The target is the ribosome assembly RNA-binding protein YhbY.

Target sequence: MSLSQAQKKAFRSIGHHLDPVVTVSENGLSEGVIAELNRALSDHELVKVKLALPERDDRTAMLEELVAASGGELVQKIGKVALLYRHNPKGNPKLSNIKRFEEHHGRR

Starting binder sequence: SRRFYRRLLRRRLRNRQFRKIVRRVLRILRRMAREGPVTTDDLQSEVVDDDEFNDLVYDYHEDNDDDHFDKLVYFVVEEIVERYEEAVNQ

A model of the two together, with the target as the first chain:
Amino acid sequence: MSLSQAQKKAFRSIGHHLDPVVTVSENGLSEGVIAELNRALSDHELVKVKLALPERDDRTAMLEELVAASGGELVQKIGKVALLYRHNPKGNPKLSNIKRFEEHHGRR
Amino acid sequence: SRRFYRRLLRRRLRNRQFRKIVRRVLRILRRMAREGPVTTDDLQSEVVDDDEFNDLVYDYHEDNDDDHFDKLVYFVVEEIVERYEEAVNQ
């Protein structure tokens, strides 16, 4: 299920505080980078990645590959950083960047 | 950290490409403000989806390596909304 506009807005508000968990460089999208991204998405659901590539066409192509490989959804992209989301209903809520925020607001 | 980003913003405003980015954010705010009050999060969400903003940001990063850029953009959005709110409430 795609994110609603309200969900994207809320996730962007949370996401600007995050530091990148993964940096993708000119070395490309290695199996190790994919594994770390999948781990981060499973644990935190909302993650920031850095695209350390000098050419913008390369950054655009890499971001498309990241989305495809992770099964995540692009929430935001600003320059060389992107915010990705992947729901994990079986995850630990205390690790989730989404559910930790919701815990303080009491929503169901 | 507000002091850090305020000092950083002053330095970045010397860059013509960065000034174009700020002017685009202001134009987006003015457009949205015609339809009602605008929050920081509303403006941020509209800005990051804006095609012209994204083109200007791509152009900026061809010549500049700015590790603070995404957080600095959020700071700019906050400052612009705050200034707008002050002007409207006078």

All structures and binding outcomes here are computer predictions, and none has been measured.

## Round 1: Gln44Arg

Gln44, in the binder's third helix, only grazes the target's Gln76 and Ile78. For Gln44Arg, the model expects binding to fall sharply, so the starting design remains the baseline. The variant has no reliable docked position. A likely reason is that arginine brings positive charge to a target face already rich in lysine and arginine.

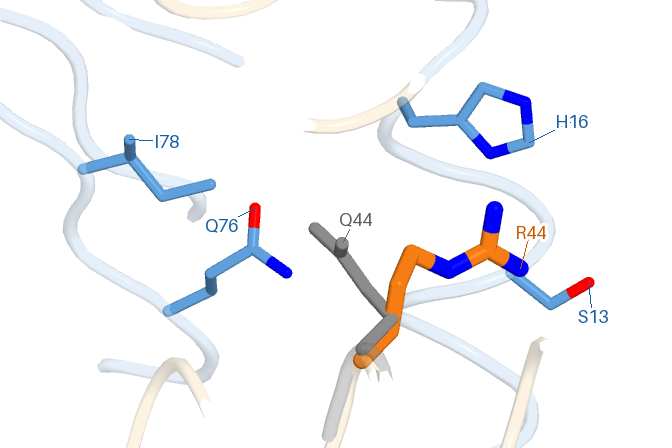
Gln44Arg, overlaid on the earlier pose near the target's Ser13, His16, Gln76 and Ile78, with the old side chain gray, the new one orange and target residues blue. Throughout, dashed lines are the polar contacts of just the one model drawn; the text goes by what most predictions agree on, which may be fewer bonds.

## Round 2: Asp65Glu/Phe69Leu

The binder's loop residue Asp65 has no lasting target contact, while Phe69, in helix 5, rests against the target's Ile78. Introducing Asp65Glu/Phe69Leu decreases predicted affinity, and the pair is dropped. The model cannot place this variant with confidence. Leucine may cover Ile78 less well than a ring does, but either replacement could be responsible.

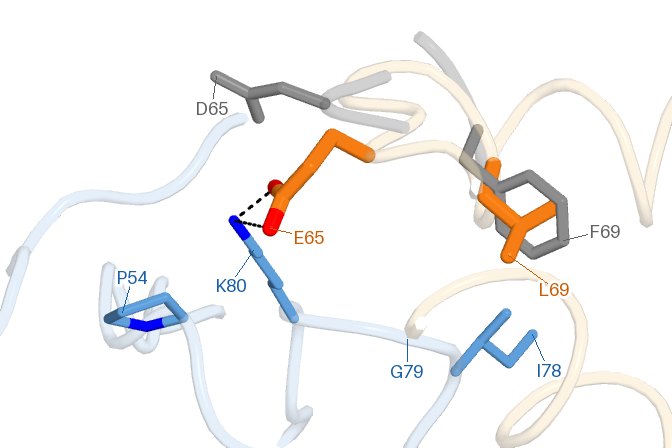
Asp65Glu/Phe69Leu with the target's Pro54, Ile78, Gly79 and Lys80.

## Round 3: Lys71Arg

Lys71, in the binder's helix 5, forms a salt bridge with the target's Asp19. Predicted affinity following Lys71Arg turns out lower, so lysine stays. No dependable pose emerges. Because the charge is preserved, the bulkier, flatter tip of arginine may be what fits poorly.

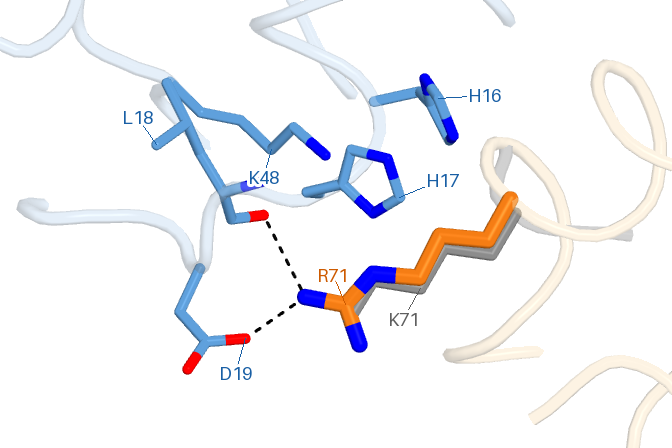
Lys71Arg with the target's His16, His17, Leu18, Asp19 and Lys48.

## Round 4: Asp59Pro/Lys71Arg

The same replacement of the lysine that pairs with the target's Asp19 now comes with a change at Asp59, a helix 4 residue with no consistent target contact. For Asp59Pro/Lys71Arg, the model expects binding to fall, and neither is kept. The docking is again uncertain. Proline tends to disrupt helices, but Lys71Arg is unfavorable alone, so the proline's share is unknown.

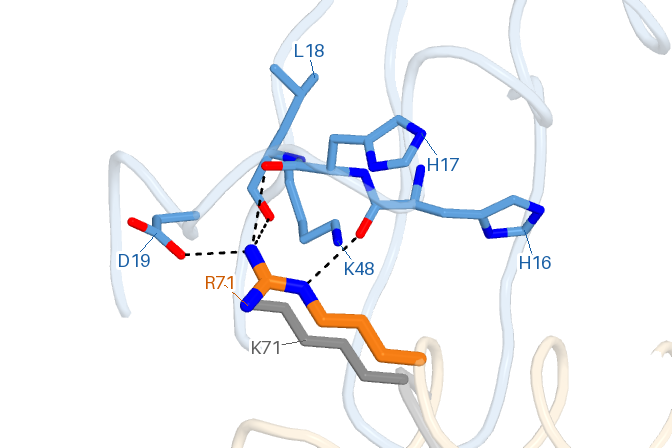
Lys71Arg from this pair, beside the target's His16, His17, Leu18, Asp19 and Lys48.

## Round 5: Ser45Ile

Ser45, in the binder's helix 3, makes a backbone hydrogen bond with the target's Arg12. Introducing Ser45Ile lowers the computed affinity, and the baseline stands. The model finds no convincing arrangement for the complex. A branched, nonpolar side chain may crowd a spot where the helix comes close to the target.

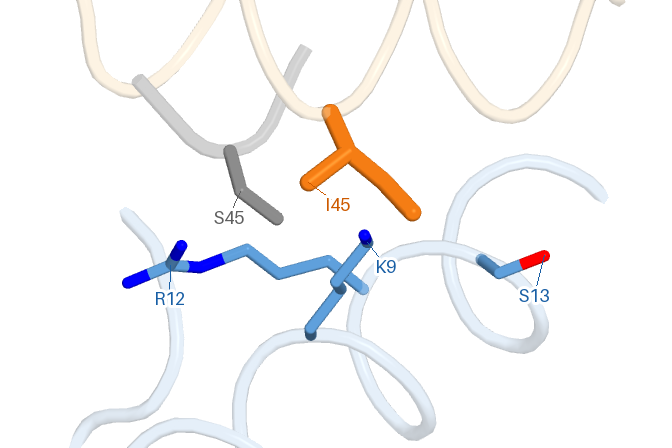
Ser45Ile with the target's Lys9, Arg12 and Ser13.

## Round 6: Tyr58Glu

Tyr58, in the binder's helix 4, lies against the target's Arg56. Predicted affinity following Tyr58Glu turns out much higher, and this variant becomes the baseline.

Glu58 still lies against Arg56 and adds salt bridges to the target's Arg59 and Lys77. Elsewhere, the binder's Glu62 pairs with Arg56, and its Ser45 settles against the target's Lys9. The gain probably comes from placing a negative charge within a cluster of positive ones, which neutral tyrosine cannot balance.

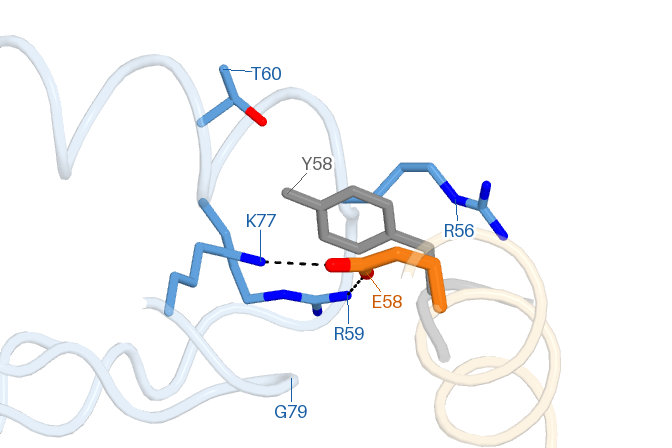
Tyr58Glu with the target's Arg56, Arg59, Thr60, Lys77 and Gly79.

## Round 7: Tyr74Ala

Tyr74, in the binder's helix 5, leans on the target's His16. For Tyr74Ala, the model expects binding to fall, so tyrosine is retained. Alanine still touches His16, but a hydrogen bond between the binder's Ser45 and the target's Arg12 disappears. A methyl group presumably offers the histidine too little surface compared with an aromatic ring.

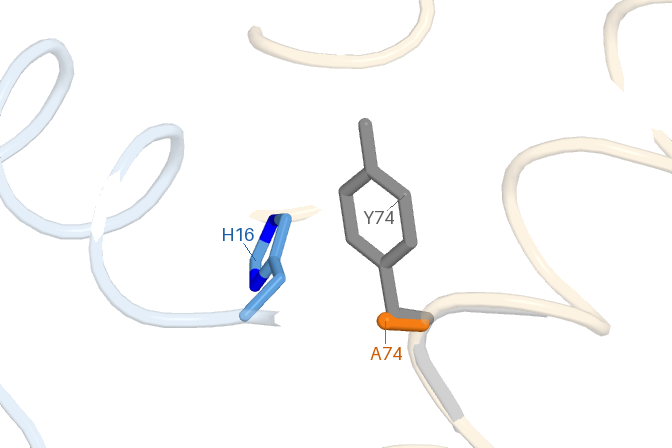
Tyr74Ala with the target's His16.

## Round 8: Glu58Tyr/Val76Thr

The binder's Glu58 touches the target's Arg56 and pairs with Arg59 and Lys77, while the binder's Val76, in helix 5, makes no regular contact. Introducing Glu58Tyr/Val76Thr greatly decreases predicted affinity, and both are discarded.

Tyr58 touches Arg56 and hydrogen-bonds to the target's Glu55, but its position no longer supplies salt bridges. Thr76 stays out of contact. The binder's Asn54 and Asp55 engage Arg56 as its Asp59 lets go, and its Ser45 and Val48 lose contacts with the target's Arg12. Round 6 points to the missing glutamate as the main cause, though threonine may contribute.

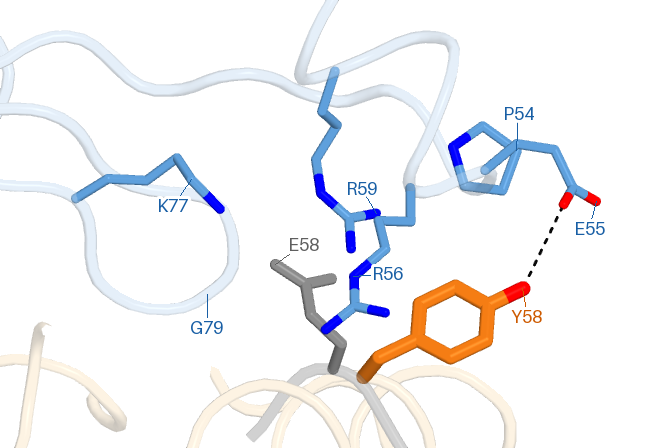
Glu58Tyr with target residues including Glu55, Arg56, Arg59 and Lys77.

## Round 9: Phe69Ile

The binder's Phe69, which rests on the target's Ile78, is now replaced alone. Modelled affinity following Phe69Ile turns out lower, and the baseline is unchanged. Ile69 still reaches Ile78, joined by the binder's Val73. At the target's Arg56, the binder's Asp55 gains a salt bridge while Asp59 and Glu62 lose theirs. The different shape may shift how the helices sit, suggesting that hydrophobicity alone is not enough here.

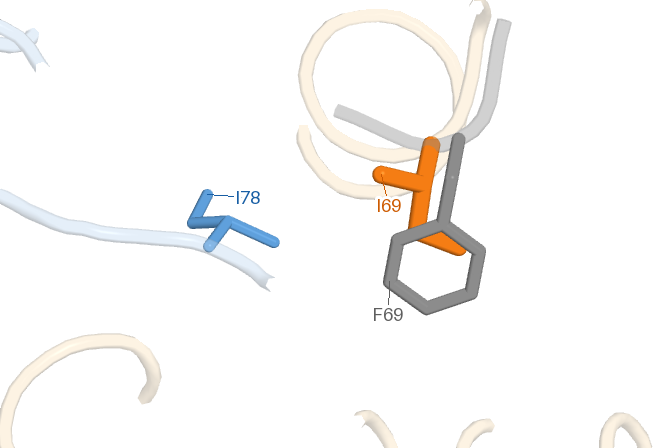
Phe69Ile with the target's Ile78.

## Round 10: Glu58Arg

This replacement reverses the charge of the binder residue facing the target's Arg56, Arg59 and Lys77. For Glu58Arg, the model expects binding to fall steeply, so glutamate stays. The variant cannot be docked reliably. Repulsion from that basic cluster is the natural inference.

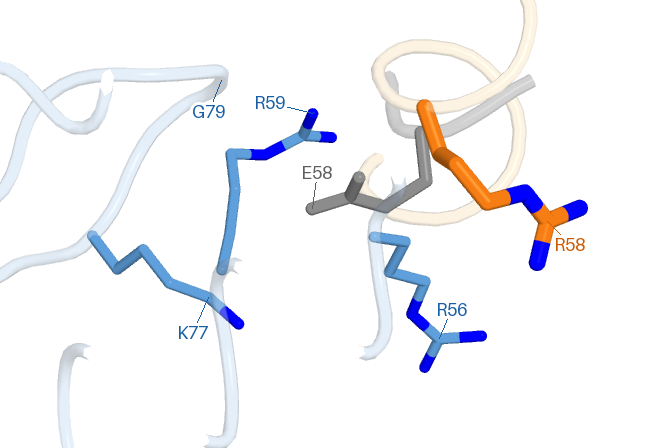
Glu58Arg with the target's Arg56, Arg59, Lys77 and Gly79.

## Round 11: Asp70Gly

Asp70, in the binder's helix 5, pairs with the target's Lys48 and sits against Ile78 and Val81. Introducing Asp70Gly greatly reduces predicted affinity, and it is not carried forward. Glycine only brushes Ile78. Losing both charge pairing and packing probably explains the drop, and glycine may also loosen the helix.

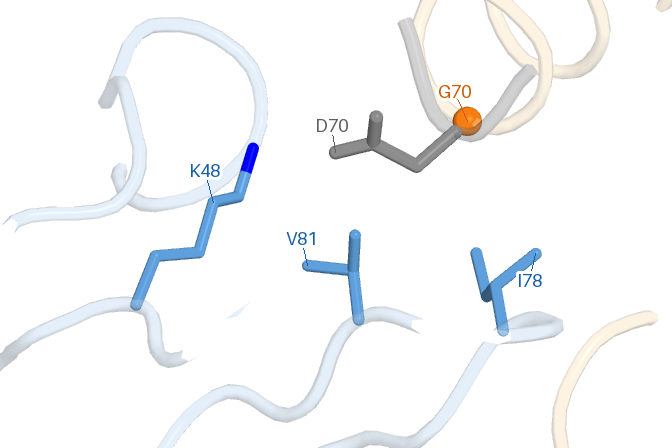
Asp70Gly with the target's Lys48, Ile78 and Val81.

## Round 12: Asn54Gly/Lys71Leu

Asn54, in the binder's helix 4, has only slight contact with the target's Lys77. In the current baseline, Lys71 pairs with the target's Asp19, lies against His17 and hydrogen-bonds to that histidine's backbone. Computed affinity following Asn54Gly/Lys71Leu turns out far lower, and the pair is set aside. No trustworthy pose is found. Leucine cannot make lysine's polar contacts, and glycine may weaken helix 4, but their effects are not separated.

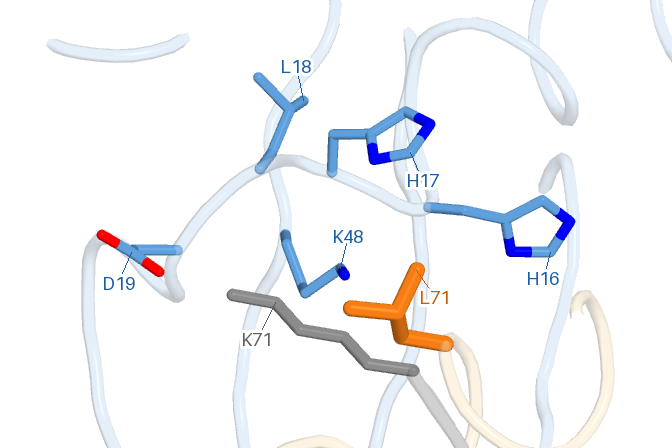
Lys71Leu with the target's His16, His17, Leu18, Asp19 and Lys48.

## Round 13: Asp42Asn/Asp65Trp

The binder's Asp42, in helix 3, forms a salt bridge with the target's Lys9, and in this baseline Asp65 forms one with the target's Lys80. For Asp42Asn/Asp65Trp, the model expects binding to fall, so both aspartates remain.

Asn42 holds Lys9 through a hydrogen bond, while Trp65 finds no stable partner and the binder's Asp66 takes over Lys80. The acids around the target's Arg56 rearrange as in round 9, and the binder's Ser45 loses a hydrogen bond to Arg12. Removing negative charge plausibly hurts, though neither replacement is tested alone.

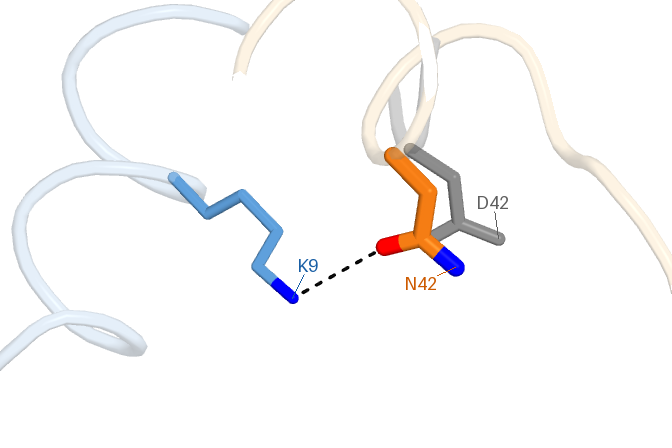
Asp42Asn with the target's Lys9.

## Round 14: Asp41Phe/Asp67Phe

Asp41, in the binder's helix 3, touches the target's Lys9 and hydrogen-bonds to Ser13. The loop residue Asp67 pairs with the target's Lys50. Introducing Asp41Phe/Asp67Phe sharply decreases predicted affinity, and the baseline stands.

Phe41 lies against Ser13, and Phe67 against Lys50 and Lys80. At the target's Arg56, the binder's Asp55 takes the place of Glu62. Taken together, the rings seem to offer too little to repay the lost polar contacts.

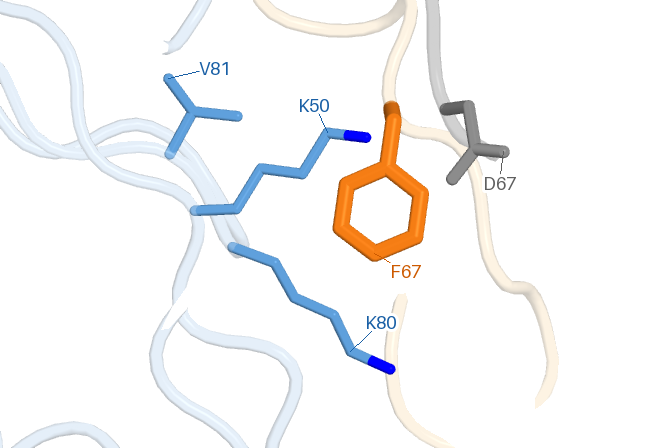
Asp67Phe with the target's Lys50, Lys80 and Val81.

## Round 15: Asp59Leu

In the current baseline, the binder's Asp59 forms a salt bridge with the target's Arg56. Predicted affinity following Asp59Leu turns out essentially unchanged, and the baseline is kept. Leu59 makes no persistent contact. The binder's Glu62 also releases Arg56, and its Ser45 loses a hydrogen bond to Arg12, but its Asp55 now pairs with Arg56. Neighboring acids can apparently stand in for one another, so a visible salt bridge need not be essential.

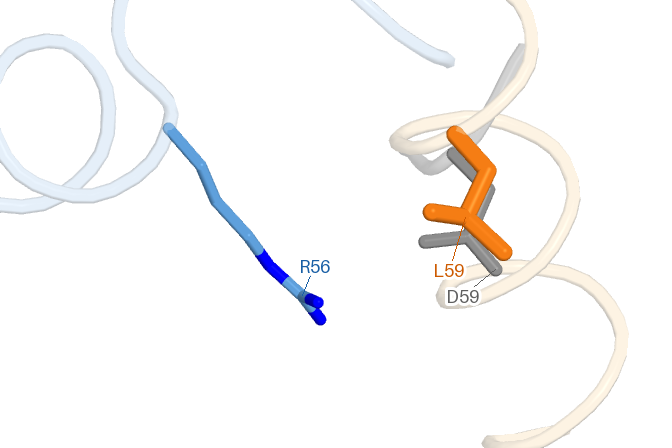
Asp59Leu with the target's Arg56.

## Round 16: Ser45Arg/Phe69Tyr

The binder's Ser45 now touches the target's Lys9 and hydrogen-bonds with Arg12, while Phe69 covers the target's Ile78. For Ser45Arg/Phe69Tyr, the model expects binding to fall substantially, and neither is adopted. The binder's placement becomes uncertain. Arginine could bring crowding and repulsion beside Lys9 and Arg12, and tyrosine's hydroxyl may suit Ile78 poorly, but the blame cannot be divided.

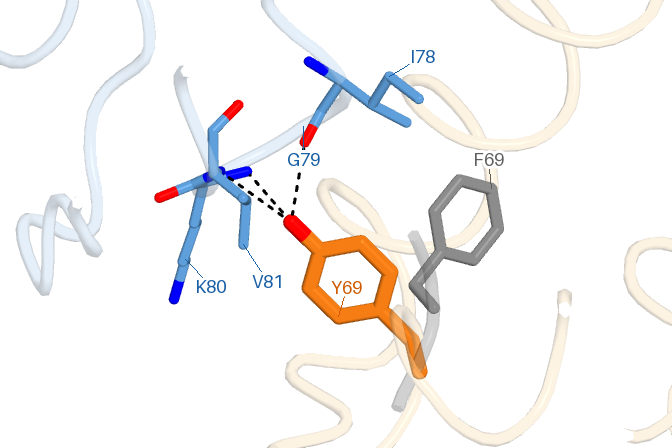
Phe69Tyr with the target's Ile78, Gly79, Lys80 and Val81.

## Round 17: Asp41Thr/Glu58Leu

The binder's Asp41 meets the target's Lys9 and Ser13, and its Glu58 meets Arg56, Arg59 and Lys77. Introducing Asp41Thr/Glu58Leu greatly lowers modelled affinity, so both acids stay. The model settles on no clear pose. Leucine's lack of charge fits the earlier results at position 58, although Thr41 may add to the loss.

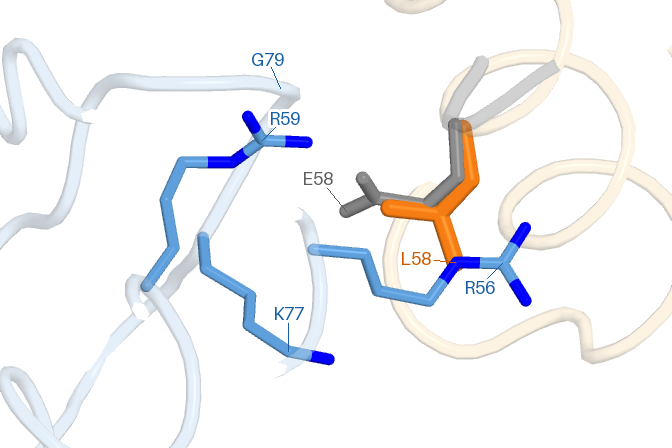
Glu58Leu with the target's Arg56, Arg59, Lys77 and Gly79.

## Round 18: Gln44Tyr/His68Lys

The binder's Gln44 just skims the target's Gln76 and Ile78, and His68, in helix 5, has no sustained target contact. Predicted affinity following Gln44Tyr/His68Lys turns out higher, and both enter the baseline.

Tyr44 nestles among the target's Arg12, His16, Gln76 and Ile78 and hydrogen-bonds to Gln76. The binder's Val57 also comes to rest on Ile78, while Lys68 remains out of contact. The contacts suggest that tyrosine fills an underused space without the charge that arginine brought in round 1, but no variant isolates it from Lys68.

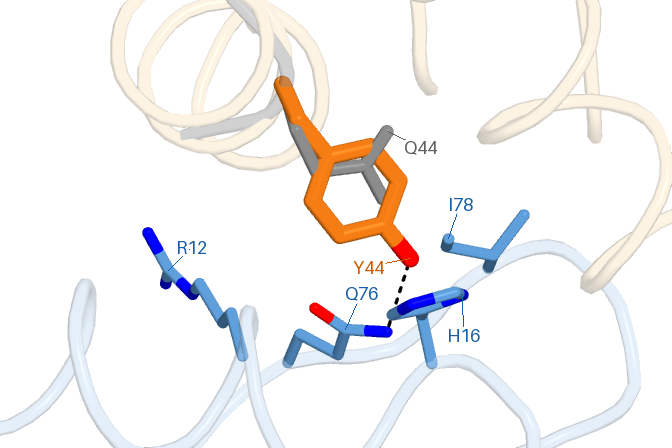
Gln44Tyr with the target's Arg12, His16, Gln76 and Ile78.

## Round 19: Glu58Tyr

In the new baseline, the binder's Glu58 still touches the target's Arg56 and pairs with Arg59 and Lys77. For Glu58Tyr alone, the model expects binding to fall sharply, and glutamate is retained.

Tyr58 keeps only the contact with Arg56. The binder's Val57, Asp59 and His61 also lose hold of the target's Ile78, Arg56 and Lys80, respectively. This suggests that the glutamate's salt bridges help seat the whole of helix 4.

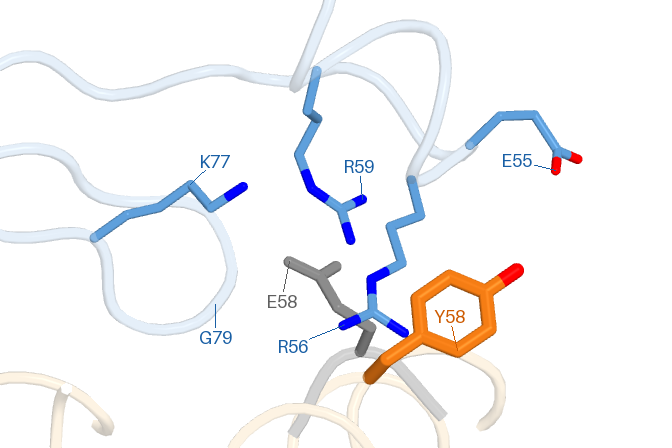
Glu58Tyr with the target's Glu55, Arg56, Arg59, Lys77 and Gly79.

## What the target wants

The best design is the round 18 baseline, carrying Gln44Tyr/Tyr58Glu/His68Lys. It is predicted to bind much more strongly than the starting design, with a confidently modelled interface.

Final binder sequence: SRRFYRRLLRRRLRNRQFRKIVRRVLRILRRMAREGPVTTDDLYSEVVDDDEFNDLVEDYHEDNDDDKFDKLVYFVVEEIVERYEEAVNQ

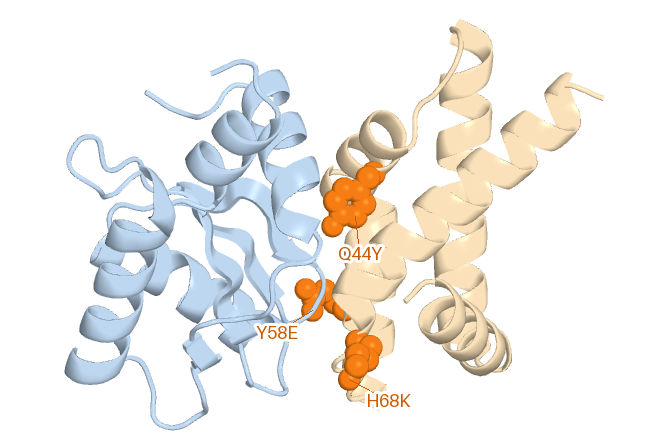
The final complex, with the target pale blue, the binder pale orange and side chains that differ from the start as orange spheres.

The predictions favor an acidic binder face against this largely basic target surface. The clearest needs are glutamate at binder position 58, reaching the target's Arg59 and Lys77, and aspartate at 70, reaching Lys48. The binder's Asp41, Asp42, Asp65 and Asp67 have support only from paired replacements, and Asp49, which pairs with the target's Arg12, is untested. Asp59 appears dispensable when another acid can serve Arg56. The exception is binder position 71, where lysine suits the target's Asp19 and His17.

The model also prefers close packing around the target's Ile78 and His16, supplied by the binder's Phe69, Tyr74 and probably Tyr44, with Val48 and Val57 alongside. Position 45 seems to need a small residue such as serine.

The predictions disfavor arginine at binder positions 44 and 58, bulk at 45, neutral residues at 58, and trimming the side chains at 70 or 74. Even conservative replacements such as Lys71Arg and Phe69Ile are expected to weaken binding, so shape appears to matter along with charge.